Side-chain swaps in a nanobody against a phage tail assembly protein

The target is a phage tail assembly protein from Candidatus Hamiltonella defensa.

Target sequence: MKSIALSKPIKVHNETISVLDIQEPTFDQVEKFGIPFSYSERGDMRLDTRSALAYLPELAGIPRSSAQQLALHDVFVASMTLVGFF

Starting nanobody, numbered sequentially along the chain: QVKLEESGGGLVQAGGSLRLSCAASGRTFSIIHNGWFRQTPGKERELVAAINWRGSFTHYADSVKGRFTISRDNAKSTVYLQMNSLKPEDTAVYYCAASVSFGSFDYWGPGTQVTVSS

Structure prediction before any mutation:
């Protein structure tokens, strides 16, 4: 598990949170959502944004509607955290 | 910040082997992937190999597949390039690189010369 401090709080059910706790992906989640990055021929690491966004509600233990409230900067930080598990 | 330094370069005969090392210092925990590049005068740096932080995913240029192996030892904050079956065409300055974000590499070493004689 890794925690990130949110730049903008979000609502989860009836609570406001400012910290997102991101769990390591399980085997079943990797099978379902795939590897969230690839390498270009020039060696650049490219994020698979659709895969990363699919992981995020499940790994953070929050509803999709709560994940949609995340500031884009916070989505980017969470995506970097996700990639670091692989 | 992250600082990178290569070692292990030198002169070797064709068919020989060398192992390059890239030692990282500073905020090494923020690195998400590493690479080795090489450059000959008058040409752009070209990718040789890349590896993610955990070492579970690698990528190689076609020209080095089967001959070169990238690896890492995170306890030593070091990335390696094992170069086997060296050819004169492998002669270049080799650079290690690191990135702390998606996209291209943010940090580069000063480079180490590899010279393969025929």
């Amino acid at each position: 598990m890794k925690s990130i401090a949110l730049s903008k709080p979000i609502k989860v059910h009836n609570e406001t949170i400012s910290v997102l706790d991101i769990q390591e992906p399980t085997f079943d989640q990797v099978e379902k959502f795939g590897i969230p990055f690839s390498y270009s021929e020039r060696g650049d690491m490219r994020l698979d944004t659709r895969s990363a966004l699919a992981y995020l509600p499940e790994l953070a233990g929050i509803p999709r509607s709560s994940a949609q409230q995340l500031a884009l900067h916070d989505v980017f930080v969470a995506s970097m955290t996700l990639v670091g598990f692989f | 910040q992250v600082k990178l330094e290569e070692s292990g370069g030198g002169l070797v005969q064709a068919g020989g082997s060398l192992r390059l090392s890239c030692a990282a210092s500073g905020r090494t925990f923020s690195i998400i992937h590493n690479g080795w590049f090489r450059q000959t005068p008058g040409k752009e740096r070209e990718l040789v190999a890349a590896i993610n932080w955990r070492g579970s995913f690698t990528h190689y240029a076609d020209s080095v597949k089967g001959r070169f192996t990238i690896s890492r030892d995170n306890a030593k904050s070091t990335v390696y390039l094992q170069m086997n079956s060296l050819k004169p065409e492998d002669t270049a300055v080799y650079y290690c690189a690191a990135s702390v974000s998606f996209g291209s590499f943010d940090y580069w070493g000063p480079g180490t010369q590899v010279t393969v004689s025929s």

All structures and binding effects here are computed predictions, not measurements.

The nanobody mutant S56I+F102P is predicted to bind far more weakly than the starting design, our first reference. In the reference, S56 in CDR2 hydrogen-bonds to the backbone of target F86, and F102 in CDR3 rests against target M45, L47, F76, S79, M80 and V83. Isoleucine has no hydroxyl, and proline offers less surface and stiffens the loop. The model cannot place this mutant reliably, so its new contacts are unknown.

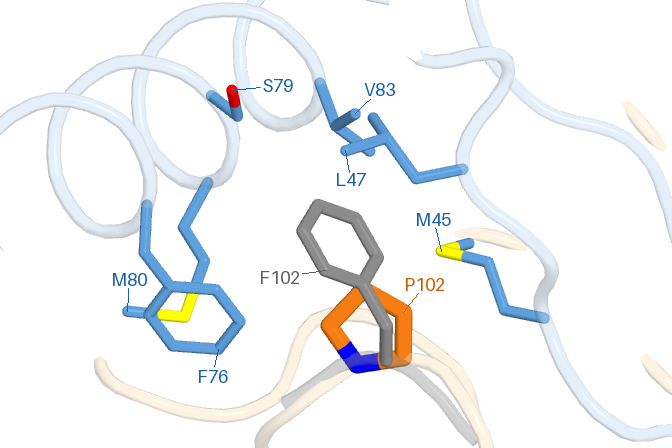
F102P overlaid on the earlier pose near target M45, L47 and M80, with the old side chain gray, the new one orange and the target blue. The close-ups each come from a single predicted structure, whose polar contacts are dashed; the discussion ignores those that don't recur across predictions.

I51L+F102Y is also much less likely to bind, by the model, which finds no dependable pose. Binder I51 bonds to target Y39 through its backbone, something leucine could also do. Tyrosine keeps the ring at 102 but brings a hydroxyl to a mostly nonpolar patch, a plausible cost.

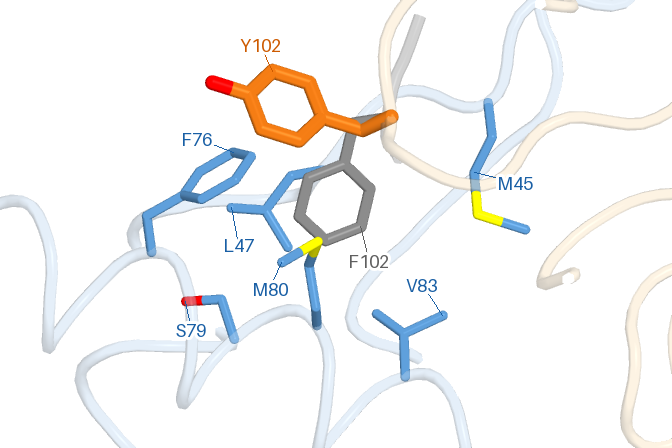
F102Y overlaid on the earlier pose near target M45, L47 and M80.

A50V+V100I+S101G is predicted to impair binding severely. Binder A50 sits against target Y39, where valine may be too bulky, while V100 and S101 only graze the target around M80. Glycine could also loosen CDR3. With three swaps and an uncertain pose, the cause stays open.

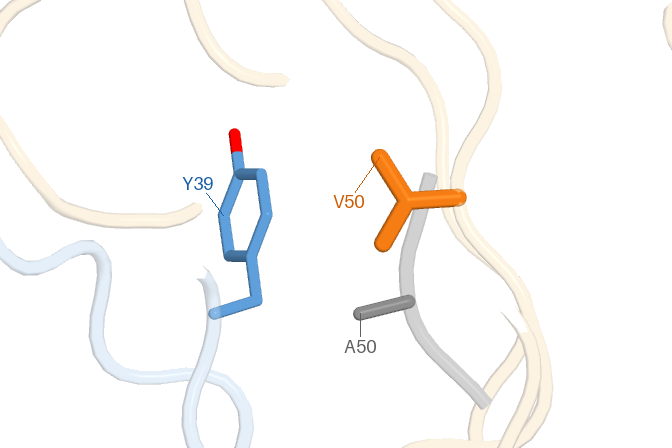
A50V beside target Y39.

With R54S+F102P, predicted binding is again far weaker. Binder R54 in CDR2 forms a salt bridge with target E24, hydrogen-bonds to the backbone of G84 and F85, and lies against F85 and F86. Serine lacks that reach and charge, and proline removes the ring at 102. No clear pose emerges.

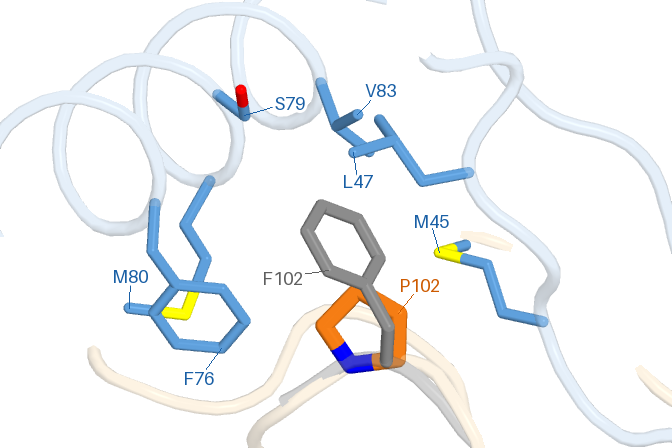
F102P overlaid on the earlier pose near target F76, M80 and V83.

The model rates R54F+F102E much less likely to bind and cannot settle its position. Phenylalanine at 54 cannot pair with target E24. Glutamate at 102 would put a charge among nonpolar side chains, which is usually costly because it must shed water without gaining a partner.

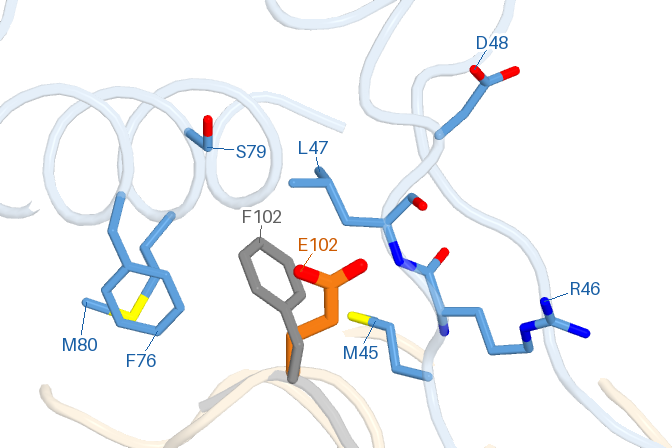
F102E overlaid on the earlier pose near target M45, R46, L47 and D48.

F57W+F102I is predicted to bind far more weakly, although both swaps stay hydrophobic. Binder F57 in CDR2 nestles against target I35, F37 and F86. Tryptophan is larger, and isoleucine at 102 is branched where phenylalanine is flat. Shape may therefore matter at one or both sites, though the mutant's placement is unresolved.

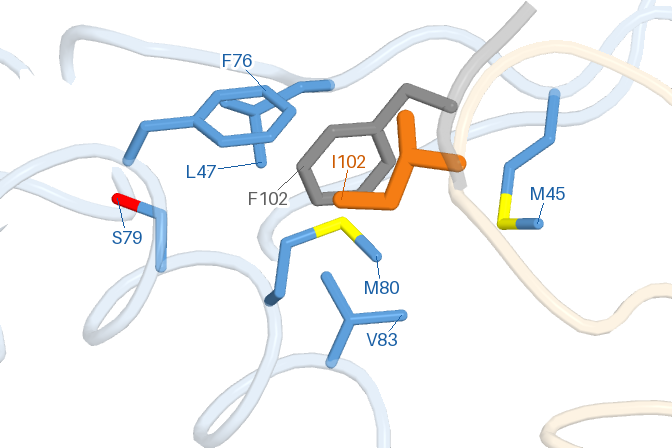
F102I near target M45, L47, M80 and V83.

A large loss of predicted binding follows N52V+F102Y, again without a reliable pose. Binder N52 in CDR2 touches target F37 and makes hydrogen bonds with Y39 and the F86 backbone. Valine has no polar group to offer, but the accompanying tyrosine could equally be responsible.

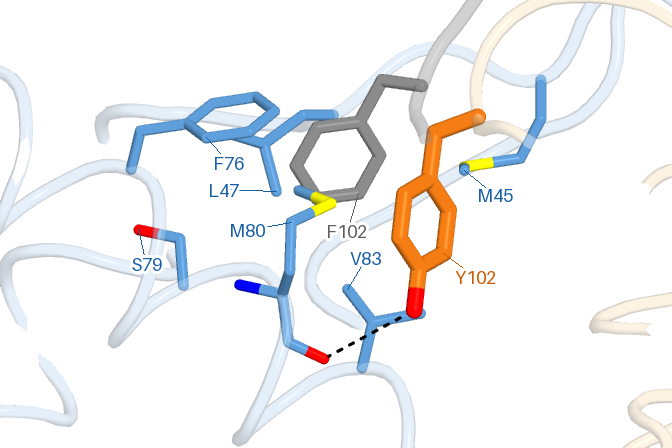
F102Y near target L47, F76, S79 and M80.

N52L+S56F+S101D is predicted to impair binding heavily, even with F102 intact. The mutant's contacts are uncertain, but both polar binder residues that bond to the backbone of target F86 become nonpolar, which may leave that backbone unsatisfied. Aspartate also adds charge near target F76 and M80.

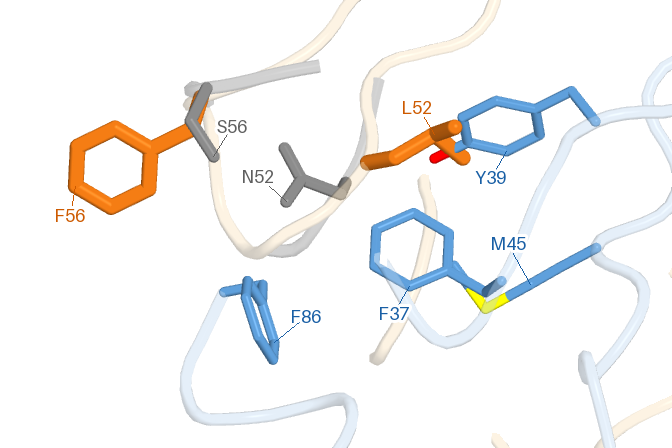
N52L and S56F overlaid on the earlier pose near target F37, Y39, M45 and F86.

R54S+V100K is predicted to bind more weakly, though the drop is smaller than those before it. Serine gives up the arginine's salt bridge to target E24, and lysine puts a charge where valine brushes target M80. Either could hurt in this reference, and the pose is too uncertain to decide.

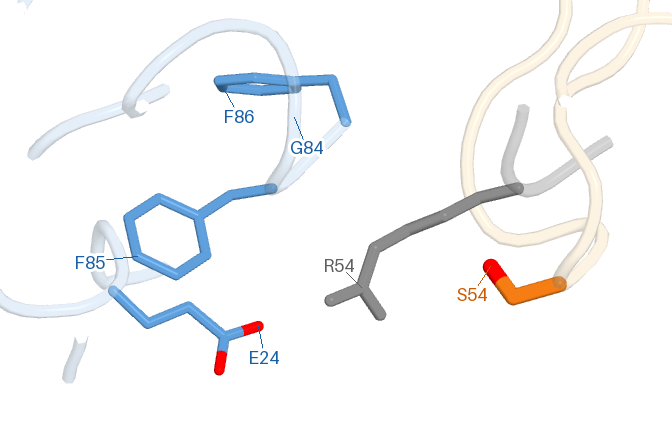
R54S near target E24, G84, F85 and F86.

By the model, H33Y+S104E is far less likely to bind and has no convincing placement. Binder H33 in CDR1 leans on target M45, and tyrosine may crowd that spot. Binder S104 in CDR3 just reaches target D44, so glutamate could set two negative charges against each other.

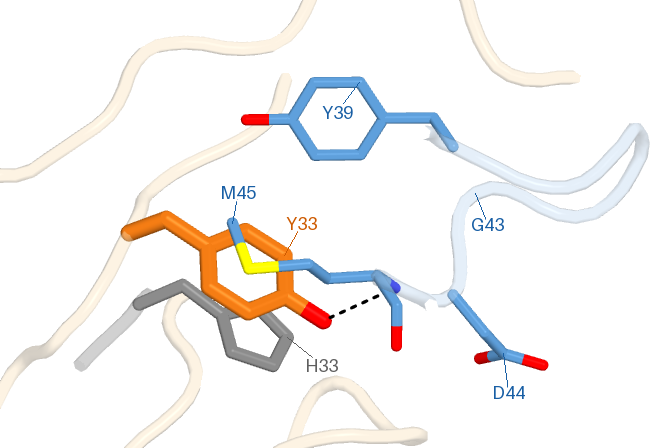
H33Y near target Y39, G43, D44 and M45.

H33R+S101E is predicted to bind more tightly and becomes the reference. Binder R33 keeps the contact with target M45, adds target F37 and hydrogen-bonds to the F86 backbone, while E101 merely skims M45. Arginine's long stem and polar tip seem suited to this mixed surface, though neither swap is tested alone.

The pose also shifts. In the binder's framework, E44 gains a salt bridge with target R42, F37 meets target G43, and L47 leaves R42. Binder N52 loses its backbone hydrogen bond with target Y39, and R54 its bond to target G84.

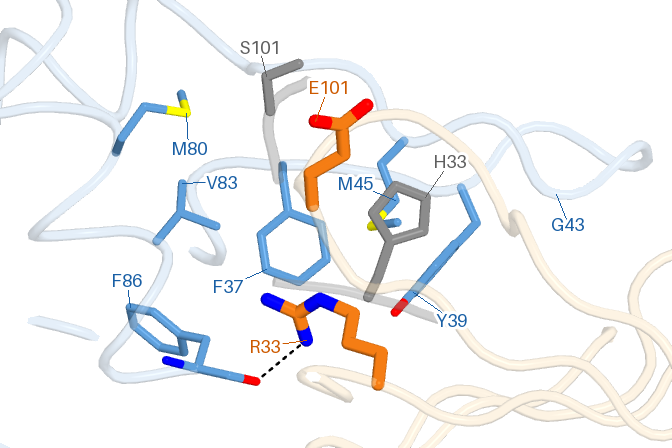
H33R and S101E near target F37, Y39, M45 and F86.

Added to that reference, W53S+R54A+S104R is predicted to improve binding, and all three swaps carry forward. Binder W53 has no stable contact and R54 now only grazes target E24, so shortening them probably costs little. R104 lightly touches target G43, D44 and M45. Attraction to D44 may help, but these faint contacts do not establish the cause.

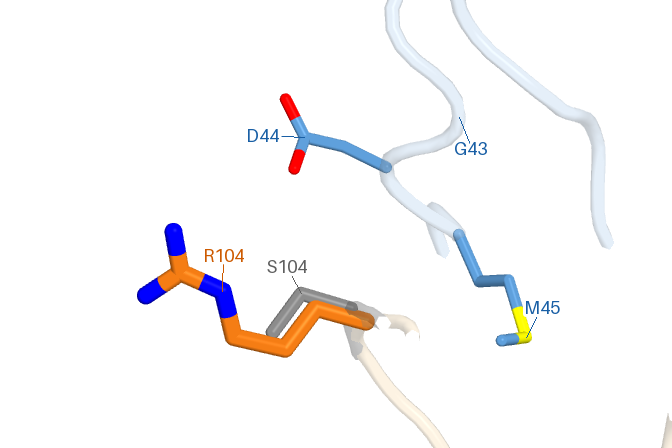
S104R near target G43, D44 and M45.

A50S+R104A is much less likely to bind, by the model, and its pose is doubtful. Serine makes the small contact with target Y39 more polar, while alanine removes the positive charge near target D44. Both are plausible penalties.

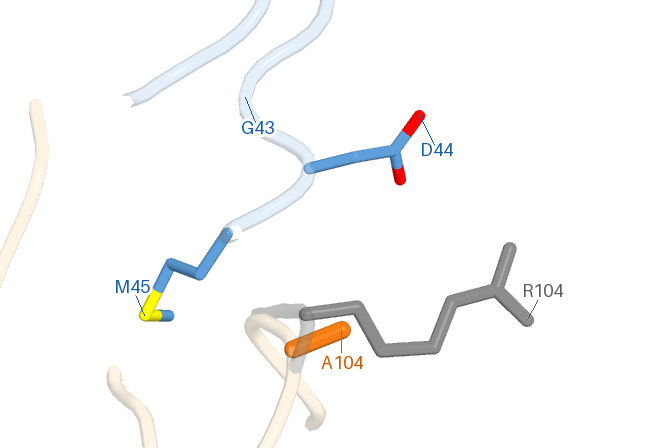
R104A overlaid on the earlier pose near target G43, D44 and M45.

Predicted binding also falls steeply with F102Y+R104V, which the model cannot position reliably. In this reference, binder F102 contacts target F37, M45, R46, L47, M80 and V83. A hydroxyl may fit poorly there, and valine at 104 offers target D44 no opposite charge.

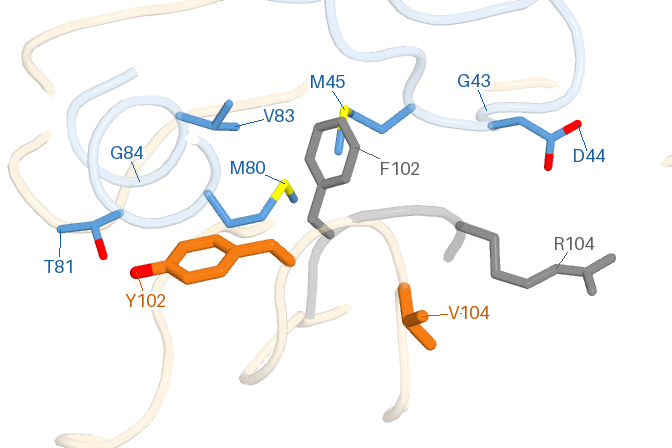
F102Y and R104V near target D44, M45, M80 and V83.

F29S+S99L is predicted to bind more tightly and takes over as the reference. Binder position 29 in CDR1 makes no lasting contact before or after. In CDR3, S99 only brushes target M45, whereas L99 packs against it and binder F105 loses its own contact there. Leucine suits methionine's nonpolar side chain and may explain the gain, although an indirect effect of F29S remains possible.

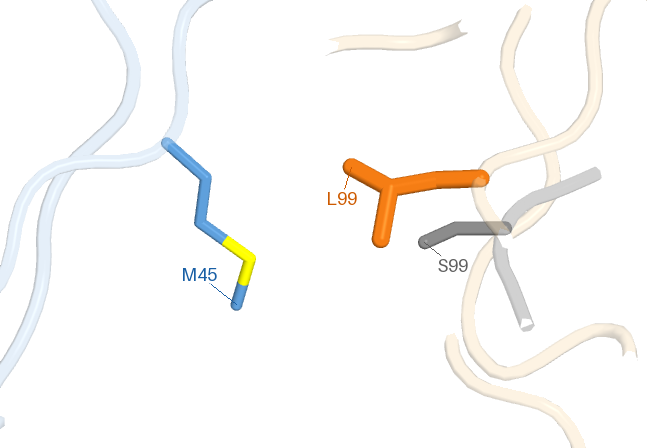
S99L beside target M45.

L99T+F102P is predicted to impair binding sharply, leaving no trustworthy pose. Both reference residues press on target M45, and F102 also reaches target R46, L47, M80 and V83. Threonine and proline are smaller and probably leave much of this surface uncovered.

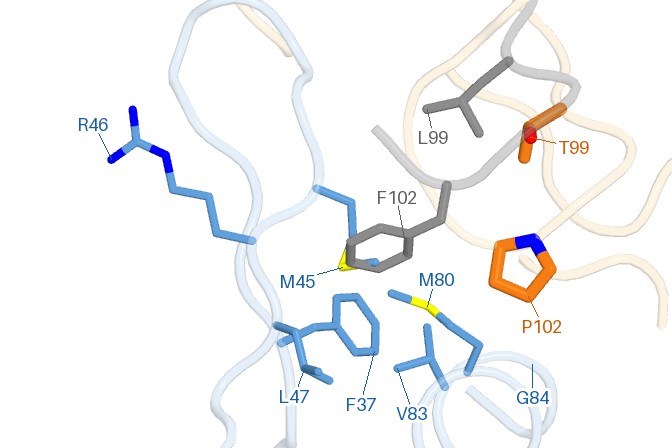
F102P and L99T near target M45, L47, M80 and V83.

The model makes R33F+S56L+E101N far less likely to bind, with its placement unclear. Binder S56 and E101 have no persistent contacts in this reference, while R33 now hydrogen-bonds to target Y39 and lies on M45. Phenylalanine cannot make that bond, so it is the likeliest cause, though unproven.

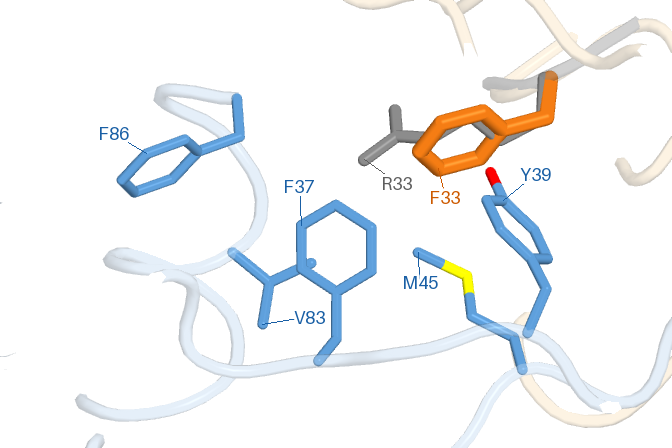
R33F overlaid on the earlier pose near target F37, Y39 and M45.

F57S+R104Q is predicted to bind far more weakly, and here the new contacts can be read. Binder S57 gains a hydrogen bond to the backbone of target F86 but gives up the ring's packing against target I35, F37 and F86. R104 forms a salt bridge with target D44 in this reference, whereas Q104 scarcely reaches it. One new hydrogen bond apparently cannot repay the combined losses.

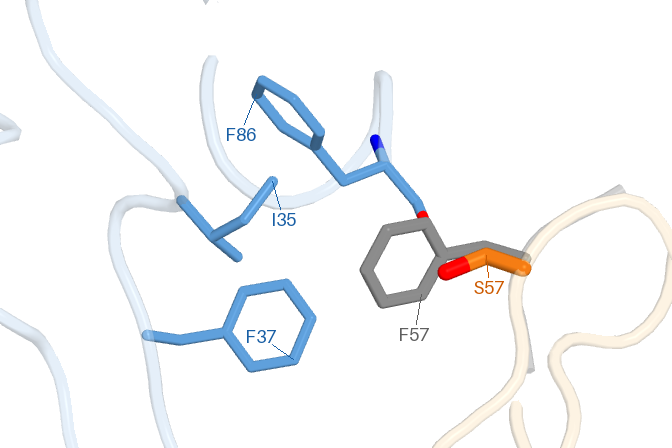
F57S near target I35, F37 and F86.

R33Y+L99Y is predicted to impair binding greatly and yields no reliable pose. Binder R33 and L99 both contact target M45, and two rigid rings may crowd it. Tyrosine may also be unable to reproduce arginine's hydrogen bond to target Y39.

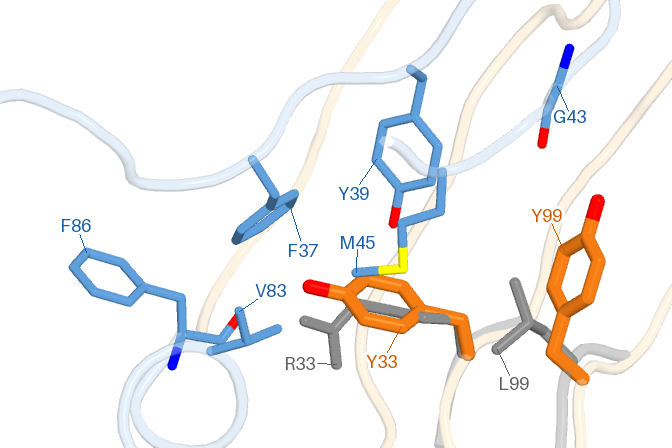
R33Y and L99Y overlaid on the earlier pose near target F37, Y39 and M45.

The best design overall carries F29S+H33R+W53S+R54A+S99L+S101E+S104R. It is predicted to bind far more tightly than the start, with moderate confidence in its interface.

Final nanobody sequence: QVKLEESGGGLVQAGGSLRLSCAASGRTSSIIRNGWFRQTPGKERELVAAINSAGSFTHYADSVKGRFTISRDNAKSTVYLQMNSLKPEDTAVYYCAALVEFGRFDYWGPGTQVTVSS

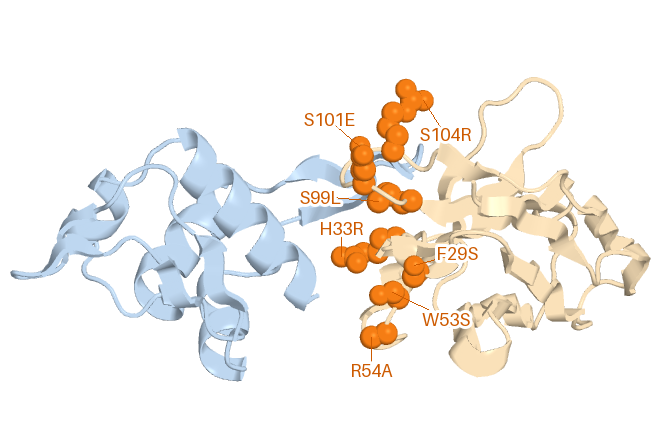
The final complex, with the target pale blue, the binder pale orange and side chains that differ from the start as orange spheres.

The predictions favor a binder that covers target M45 with the stem of R33, leucine at 99 and phenylalanine at 102, while G103 bonds to it backbone to backbone. F102 also reaches target L47, M80 and V83, and a second phenylalanine at 57 covers target I35, F37 and F86. Around target Y39, the favored binder has a small A50, packing from H59, F105 and its own L47, and a hydrogen bond from R33. Its polar anchors are N52 at the target F86 backbone, R104 opposite target D44 and E44 opposite target R42. Short side chains are tolerated at binder positions 29, 53 and 54 in the final pose.

The predictions argue against replacing F102, F57 or N52, putting phenylalanine or tyrosine at 33, or removing the positive charge at 104. Every mutant combines several swaps, so these are inferred preferences, with the most repeated support for keeping F102.